# Fitting a nanobody to a DUF309 protein

The target is a DUF309 domain-containing protein from an Acidobacteriota bacterium, or possibly one domain of it. Its site is mostly helical and mixes aromatic, aliphatic and charged side chains.

Target sequence: MVLEDRSHDPKVLMAQGMDGLPENYLKGIELFNAGRFYECHEVLEEIWLRAEGTEREFLHALIQAAAALYHDQRGNLKGAEGVFIRAKRNFDSLPRIVMRLDIPGFVCLLEDYLAGTRRSGSIVNPPLIQLTDKNHD

Starting nanobody: QVQLQESGGGLVQAGGSLRLSCAASGTIFRRNETGWYRQAPGKEREFVATIYSSGNTFYADSVKGRFTISRDNAKNTVYLQMNSLKPEDTAVYYCAVDIDPFTDKLYWGQGTQVTVSS

Here is the predicted structure of the unmutated complex.
């Protein structure tokens, strides 16, 4: 999925809470896929503060993922690694799919990307989030 | 700011048990990931266990089946029950809280010494 292609897409499929997903969650995914990690965390934090249970921990882990990538962009490789390790533990404690995100698939992409940037000169595809179909559990 | 106070450390024979406590003011543990870390002399600090606001837990492989992390929200306290202790469990144990998931930093207590004699 390409976030930029969807900035003009009909809101019915992504942004309007049609499947019970908050608008700021969908916007956060959009910002994440655009590499705007600081802004991503700001919109996700708004829903995280009110969330409970599994959704709160999932949003916590997703904000940690954004943080890892943010610190990586700023050259704080040790900080990025530390936050990613905590994010991975959190994600590993969650069901496979939460808020239509396939967690093991995403963690794999994130881990591969961060490992690539640490190897200096390796270029890997940035981790992009594609939300799953509604009928996944 | 955030104040964490560990307690319950001490000297124990191999095979014995200890229960560590981490107390904080307010409702910090109810809504925030809290973990235990340990540092042996000359070693880097390493992860031991964490409990999430959801109640889910995660353990390092080296302590699975022997250690149990738990939370008492009424007392705003997180516990680490350590059973079947081994000399290699000897370390300073630190409580840590993840209050702001976007930063690369945890909030740490002062630590409590655990010494396991053979």
């Amino acid at each position: 999925m390409v976030l930029e292609d969807r900035s003009h897409d009909p809101k019915v499929l992504m942004a309007q809470g049609m499947d019970g997903l908050p608008e700021n969650y969908l916007k956060g995914i959009e910002l994440f896929n655009a590499g705007r990690f600081y802004e991503c965390h700001e919109v996700l934090e708004e829903i995280w503060l009110r969330a409970e249970g599994t959704e709160r921990e999932f949003l916590h882990a997703l904000i940690q993922a954004a943080a890892a990538l943010y610190h990586d962009q700023r050259g704080n490789l040790k900080g990025a690694e530390g936050v990613f390790i905590r994010a991975k533990r959190n994600f590993d404690s969650l069901p496979r799919i939460v808020m239509r995100l396939d967690i093991p698939g995403f963690v794999c992409l994130l881990e591969d990307y961060l490992a690539g940037t640490r190897r200096s000169g390796s270029i890997v595809n940035p981790p992009l989030i594609q939300l799953t179909d509604k009928n996944h559990d | 700011q955030v104040q964490l106070q560990e307690s319950g450390g001490g000297l124990v024979q191999a095979g014995g048990s200890l229960r560590l406590s981490c107390a904080a003011s307010g409702t910090i543990f109810r809504r925030n990931e809290t973990g235990w870390y340990r540092q042996a002399p000359g070693k880097e600090r390493e992860f031991v266990a964490t409990i999430y606001s959801s109640g889910n837990t995660f353990y390092a492989d080296s302590v699975k089946g022997r250690f149990t992390i738990s939370r008492d929200n009424a007392k705003n306290t997180v516990y680490l029950q350590m059973n079947s202790l081994k000399p290699e469990d000897t370390a300073v144990y630190y409580c840590a809280v993840d209050i702001d998931p976007f930063t690369d930093k945890l909030y740490w207590g002062q630590g409590t010494q655990v010494t396991v004699s053979s």

Numbering runs sequentially along each chain, without an antibody scheme. All structures and binding changes here come from computation, not from laboratory measurement. Each round alters the baseline, the best design so far.

## The CDR2 and CDR1 loops

What does adding a methyl group in CDR2 with S54T do?

Prediction: The swap is expected to help and enters the baseline. Serine and threonine both rest against target Gly53, so the contacts leave the gain unexplained.

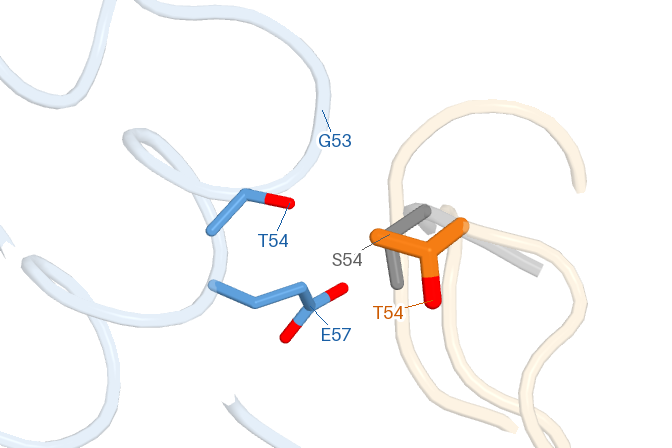
S54T, with the old side chain gray, the new one orange, and target Gly53, Thr54 and Glu57 blue. Only one of the repeated predictions is pictured each time, with dashes for its possible hydrogen bonds; a bond that most other predictions lack is treated as absent in the text.

How does N32Y, an aromatic swap in CDR1, fare?

Prediction: Modelled binding is about the same, and the baseline stays. Asn32 grazes target Arg56, whereas tyrosine lies against target Trp48. A new contact need not bring a gain.

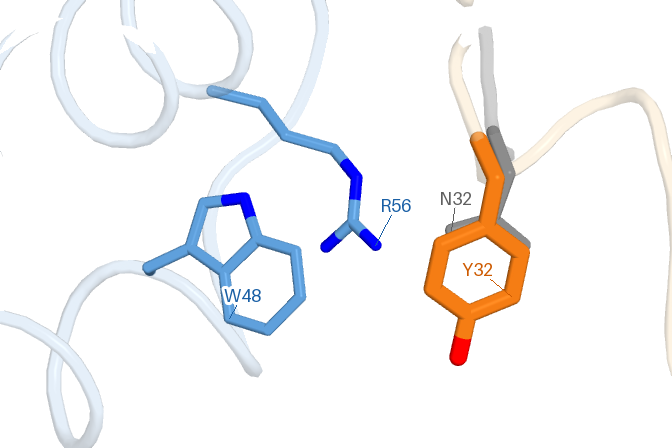
N32Y beside target Trp48 and Arg56.

What about R31H in CDR1 with P101S in CDR3?

Prediction: The pair is expected to hurt greatly and is dropped. Histidine gives up Arg31's salt bridge to target Glu52 and its hydrogen bonds. Pro101 nestles against target Trp48, His60 and Ile63, while serine offers only a hydrogen bond to that histidine. Either loss could be responsible.

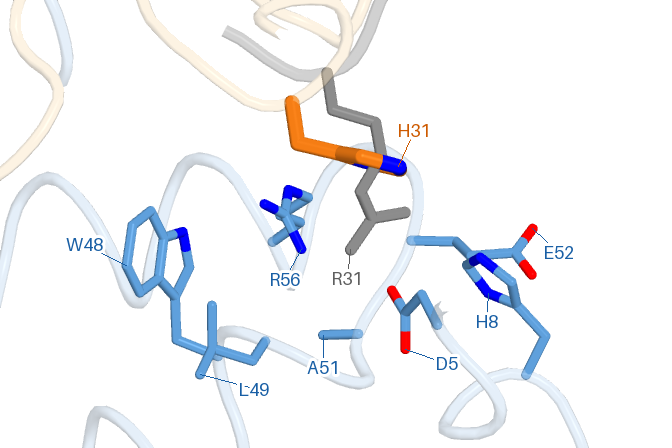
R31H near target Trp48, Leu49, Glu52 and Arg56.

## CDR3 and the target helices

What happens when N32Y returns alongside T103S in CDR3?

Prediction: Together they are predicted to boost binding, and both are kept. Tyr32 again meets target Trp48, while either residue at 103 only brushes target His71, Val83 and Arg86. Since N32Y alone is neutral, T103S appears to matter, by itself or with its partner, though the contacts do not show why.

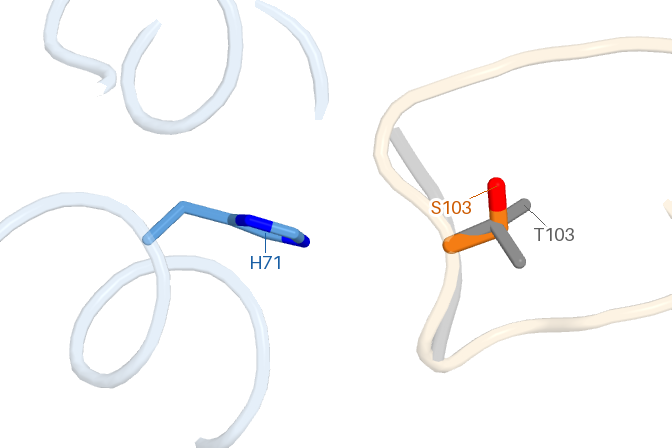
T103S beside target His71.

How does CDR3 respond to I99T, P101Y and S103H?

Prediction: They are expected to hurt badly and are discarded. The model cannot place this variant reliably, so its contacts are unknown. Ile99 and Ser103 hardly reach the target, which makes a bulky tyrosine in Pro101's snug position a plausible but unproven cause.

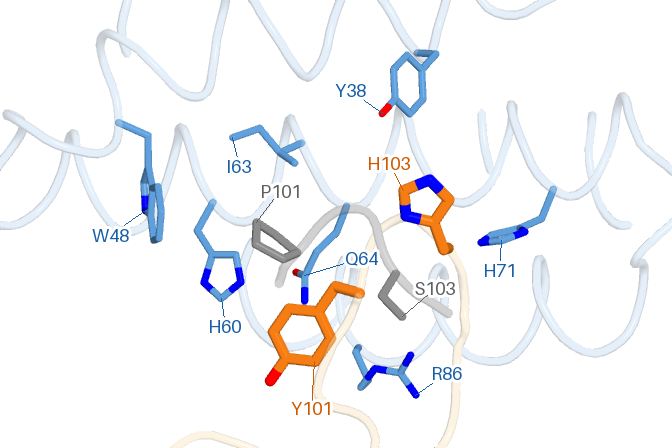
P101Y and S103H among target Trp48, His60, Ile63, His71 and Arg86.

What follows from F102K, D104K and L106Y in the same loop?

Prediction: The set is predicted to diminish binding sharply, leaving no trustworthy pose. In the baseline, which stays, Phe102 fills a pocket of target Phe37, Tyr38, His41, Ile63, Ala66, Ala67 and Tyr70. Asp104 hydrogen-bonds to target Asn76, and Leu106 leans on target Arg86. Burying lysine in that largely nonpolar pocket is probably costly, though any of the swaps may contribute.

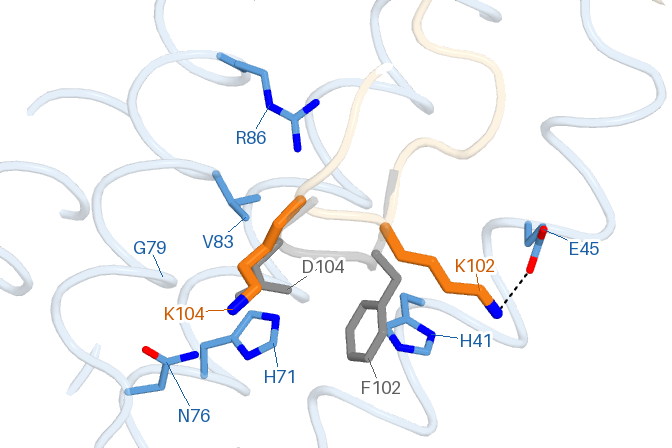
F102K and D104K near target His41, Glu45, His71, Asn76 and Arg86.

What if CDR3 takes D98Y and S103N?

Prediction: These swaps are expected to hurt severely and are left behind. Tyrosine keeps Asp98's hydrogen bond to target Gln64, but loses the one to target His60 and the salt bridge to target Arg86. Asn103 finds no lasting contact, and Phe102 loses some of its pocket contacts. A small acid seems better suited to this polar patch.

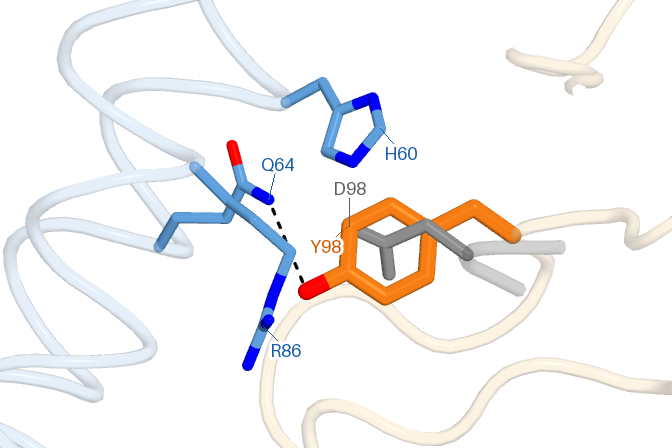
D98Y facing target His60, Gln64 and Arg86.

## CDR2 and its neighbouring loops

What is the effect of S53T in CDR2?

Prediction: Computed binding is essentially unchanged, so serine stays. Both residues hydrogen-bond to target Glu57 through backbone and side chain, and threonine's extra packing there brings no evident benefit.

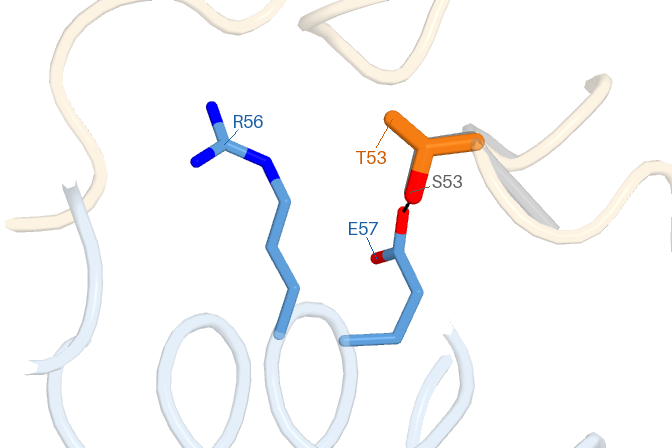
S53T beside target Arg56 and Glu57.

How about S53G combined with D98F in CDR3?

Prediction: The combination is predicted to diminish binding greatly and is not kept. No dependable pose emerges. Neither new residue can make the side-chain hydrogen bonds of Ser53 or Asp98, a likely reason.

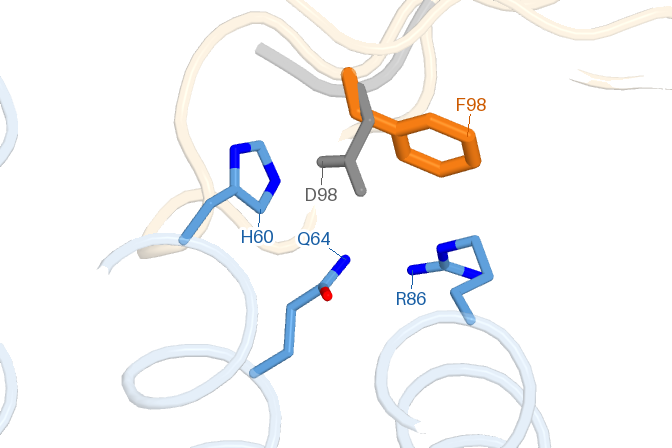
D98F laid onto the earlier design's pose, with target His60, Gln64 and Arg86.

Where do T54S and F58D in CDR2, plus I99V in CDR3, lead?

Prediction: They are expected to hurt, so the baseline holds. Ser54 trades packing against target Gly53 and Glu57 for a hydrogen bond to the latter. Asp58 still touches target Arg89 but forms no salt bridge, and position 99 stays marginal. Undoing the first round's swap or losing Phe58's ring could explain the drop.

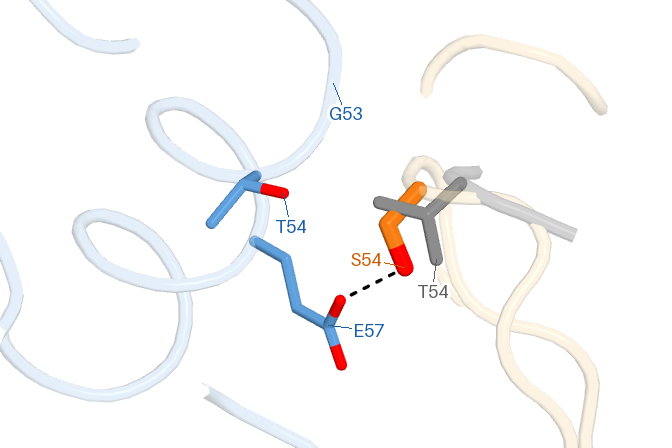
T54S near target Gly53, Thr54 and Glu57.

What do F102L, S103N and L106D do in CDR3?

Prediction: They are predicted to diminish binding steeply and are set aside. Leu102 no longer reaches target Phe37, Ile63 or Ala66, and Asn103 makes no stable contact. Asp106 replaces packing with a salt bridge to target Arg86, yet the set still loses, perhaps because the pocket is underfilled.

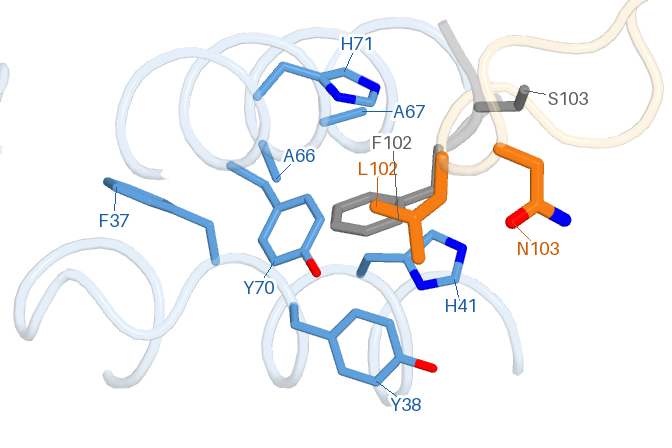
F102L and S103N with target Phe37, Tyr38, His41, Tyr70 and His71.

What comes of E33P in CDR1 with Y52V and S53Y in CDR2?

Prediction: The trio is predicted to boost binding and joins the baseline. Glu33 only skims target Gln64, whereas proline sits against target His60. Valine keeps Tyr52's contact with target Glu57 but lets go of target Arg89, Asn90 and Ser93. Tyr53 spreads beyond serine's reach to target Glu52, Gly53 and Arg56, hydrogen-bonding to the glutamate and the glycine backbone. No single swap can take the credit.

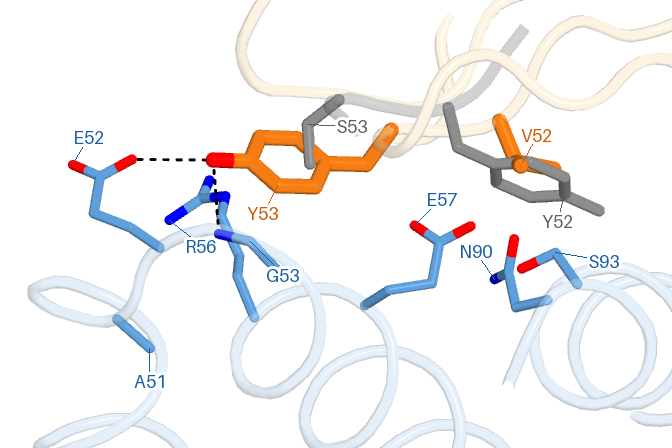
S53Y and Y52V among target Glu52, Gly53, Arg56, Glu57, Asn90 and Ser93.

## Around target His60, Glu57 and Arg86

How do D98E, S103R and D104F play out in CDR3?

Prediction: They are expected to hurt heavily and are dropped. Glu98 keeps the hydrogen bonds to target His60 and Gln64 but loses the salt bridge to target Arg86. Arg103 exchanges serine's backbone bond to that arginine for a hydrogen bond to target Tyr38. Phe104 leaves target His71, Asn76 and Gly79 to lie against the arginine. Geometry may matter here as much as charge.

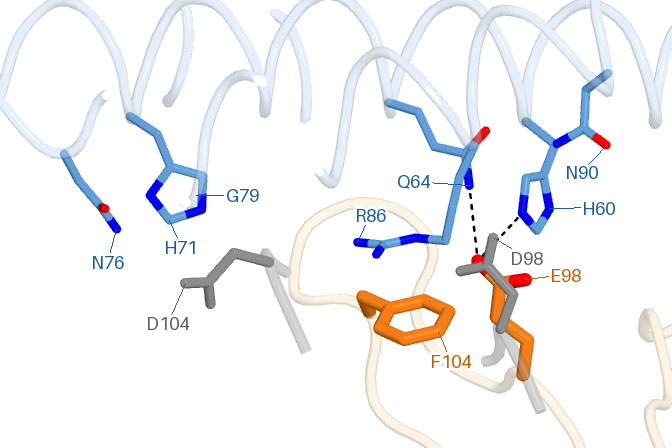
D98E and D104F with target His60, Gln64, His71, Asn76 and Arg86.

What if V52F and Y53S move CDR2's ring back one position?

Prediction: Expected binding is about level, and the baseline stands. Ser53 retreats to hydrogen bonds with target Glu57, while Phe52 adds packing against target Arg89, Asn90 and Ser93. Gains and losses seem to cancel.

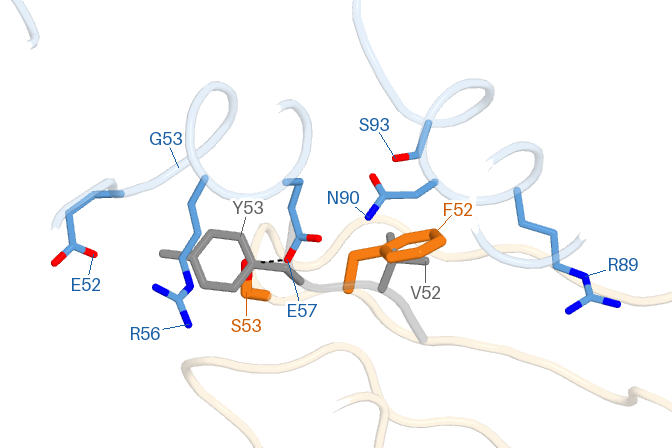
Y53S and V52F near target Glu52, Glu57, Arg89, Asn90 and Ser93.

What does L106W do alone in CDR3?

Prediction: It is predicted to diminish binding by a wide margin, so leucine remains. Both side chains press against target Arg86, and the contacts do not explain the loss. Tryptophan may be too large here.

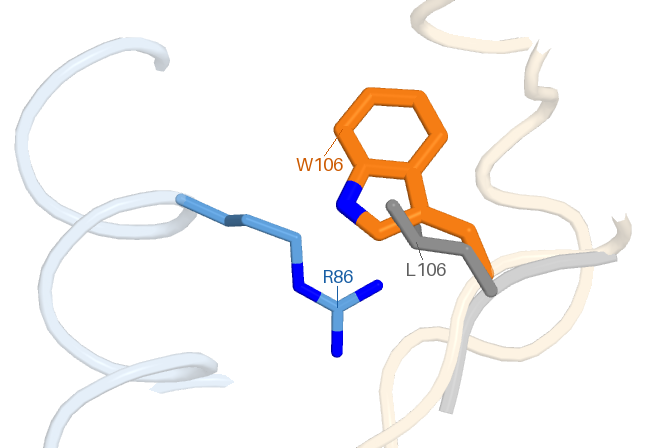
L106W beside target Arg86.

And F102W with L106K in that loop?

Prediction: This pair is expected to hurt greatly and is discarded. Trp102 meets the same pocket residues as phenylalanine but loses the backbone hydrogen bond to target His71. Lys106 replaces leucine's packing with a positive charge near target Arg86, and the binder's Arg31 loses its salt bridge. Crowding and repulsion are both plausible.

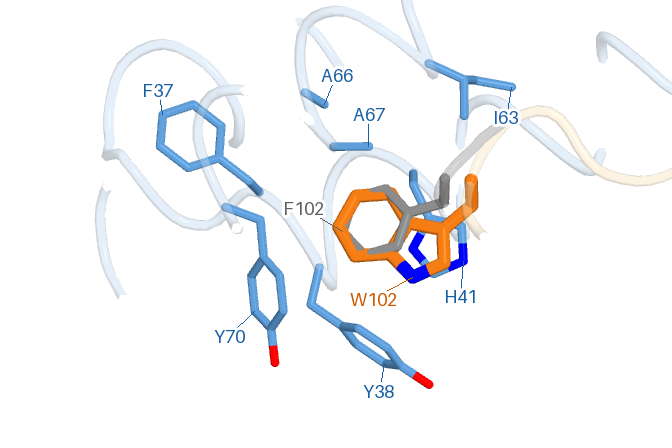
F102W among target Phe37, Tyr38, His41, Ile63 and Tyr70.

How does CDR1 take P33H?

Prediction: The swap is predicted to diminish binding, and proline stays. Histidine retains the contact with target His60, touches target Asn90 and hydrogen-bonds to target Glu57. Meanwhile, the binder's Tyr53 shifts its hydrogen bonds from target Glu52 and Gly53 to target Trp48 and His60. Compact, rigid proline may support the loops better.

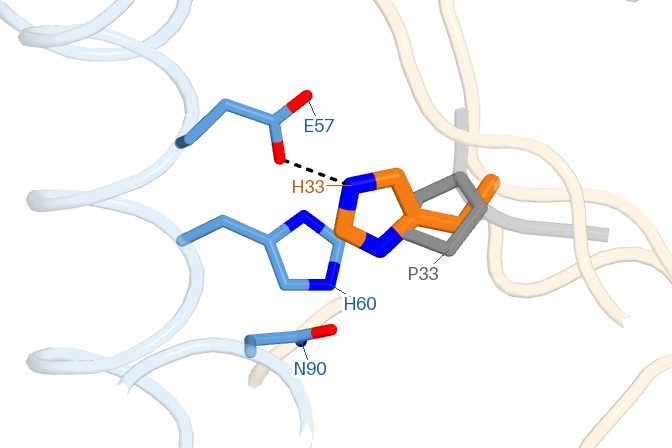
P33H with target Glu57, His60 and Asn90.

## The whole interface

The best design carries N32Y, E33P, Y52V, S53Y, S54T and T103S. It is predicted to bind far better than the start, with a confidently modelled interface.

Final sequence: QVQLQESGGGLVQAGGSLRLSCAASGTIFRRYPTGWYRQAPGKEREFVATIVYTGNTFYADSVKGRFTISRDNAKNTVYLQMNSLKPEDTAVYYCAVDIDPFSDKLYWGQGTQVTVSS

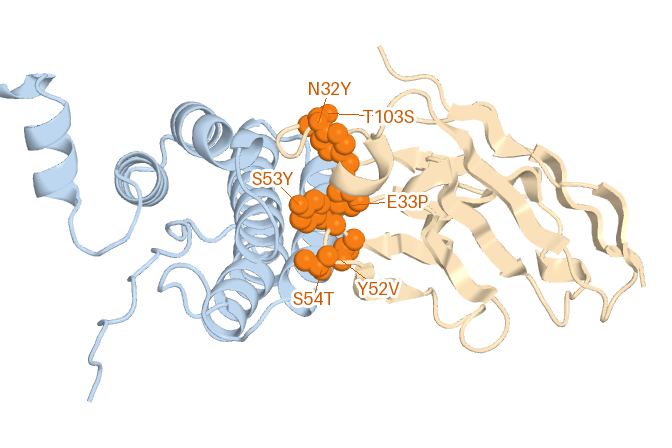
The final complex, with the target pale blue, the binder pale orange and side chains that differ from the start as orange spheres.

The predictions favor preserving the binder's CDR3 core: a short acid at 98 for target His60, Gln64 and Arg86, proline at 101, phenylalanine at 102 in the nonpolar pocket, aspartate at 104 and leucine at 106. Of these, only 106 is tested alone, so the other preferences are inferred from grouped swaps.

Around that core, they favor Arg31 reaching target Glu52, Tyr32 together with a small Ser103, Pro33, Thr54, an aromatic ring at either 52 or 53, and probably Phe58.

They argue against tryptophan at 106 and histidine at 33. Less directly, they also discourage charge at 102 or 106, a different size at 102, and rings larger than the original side chains at 98 or 101.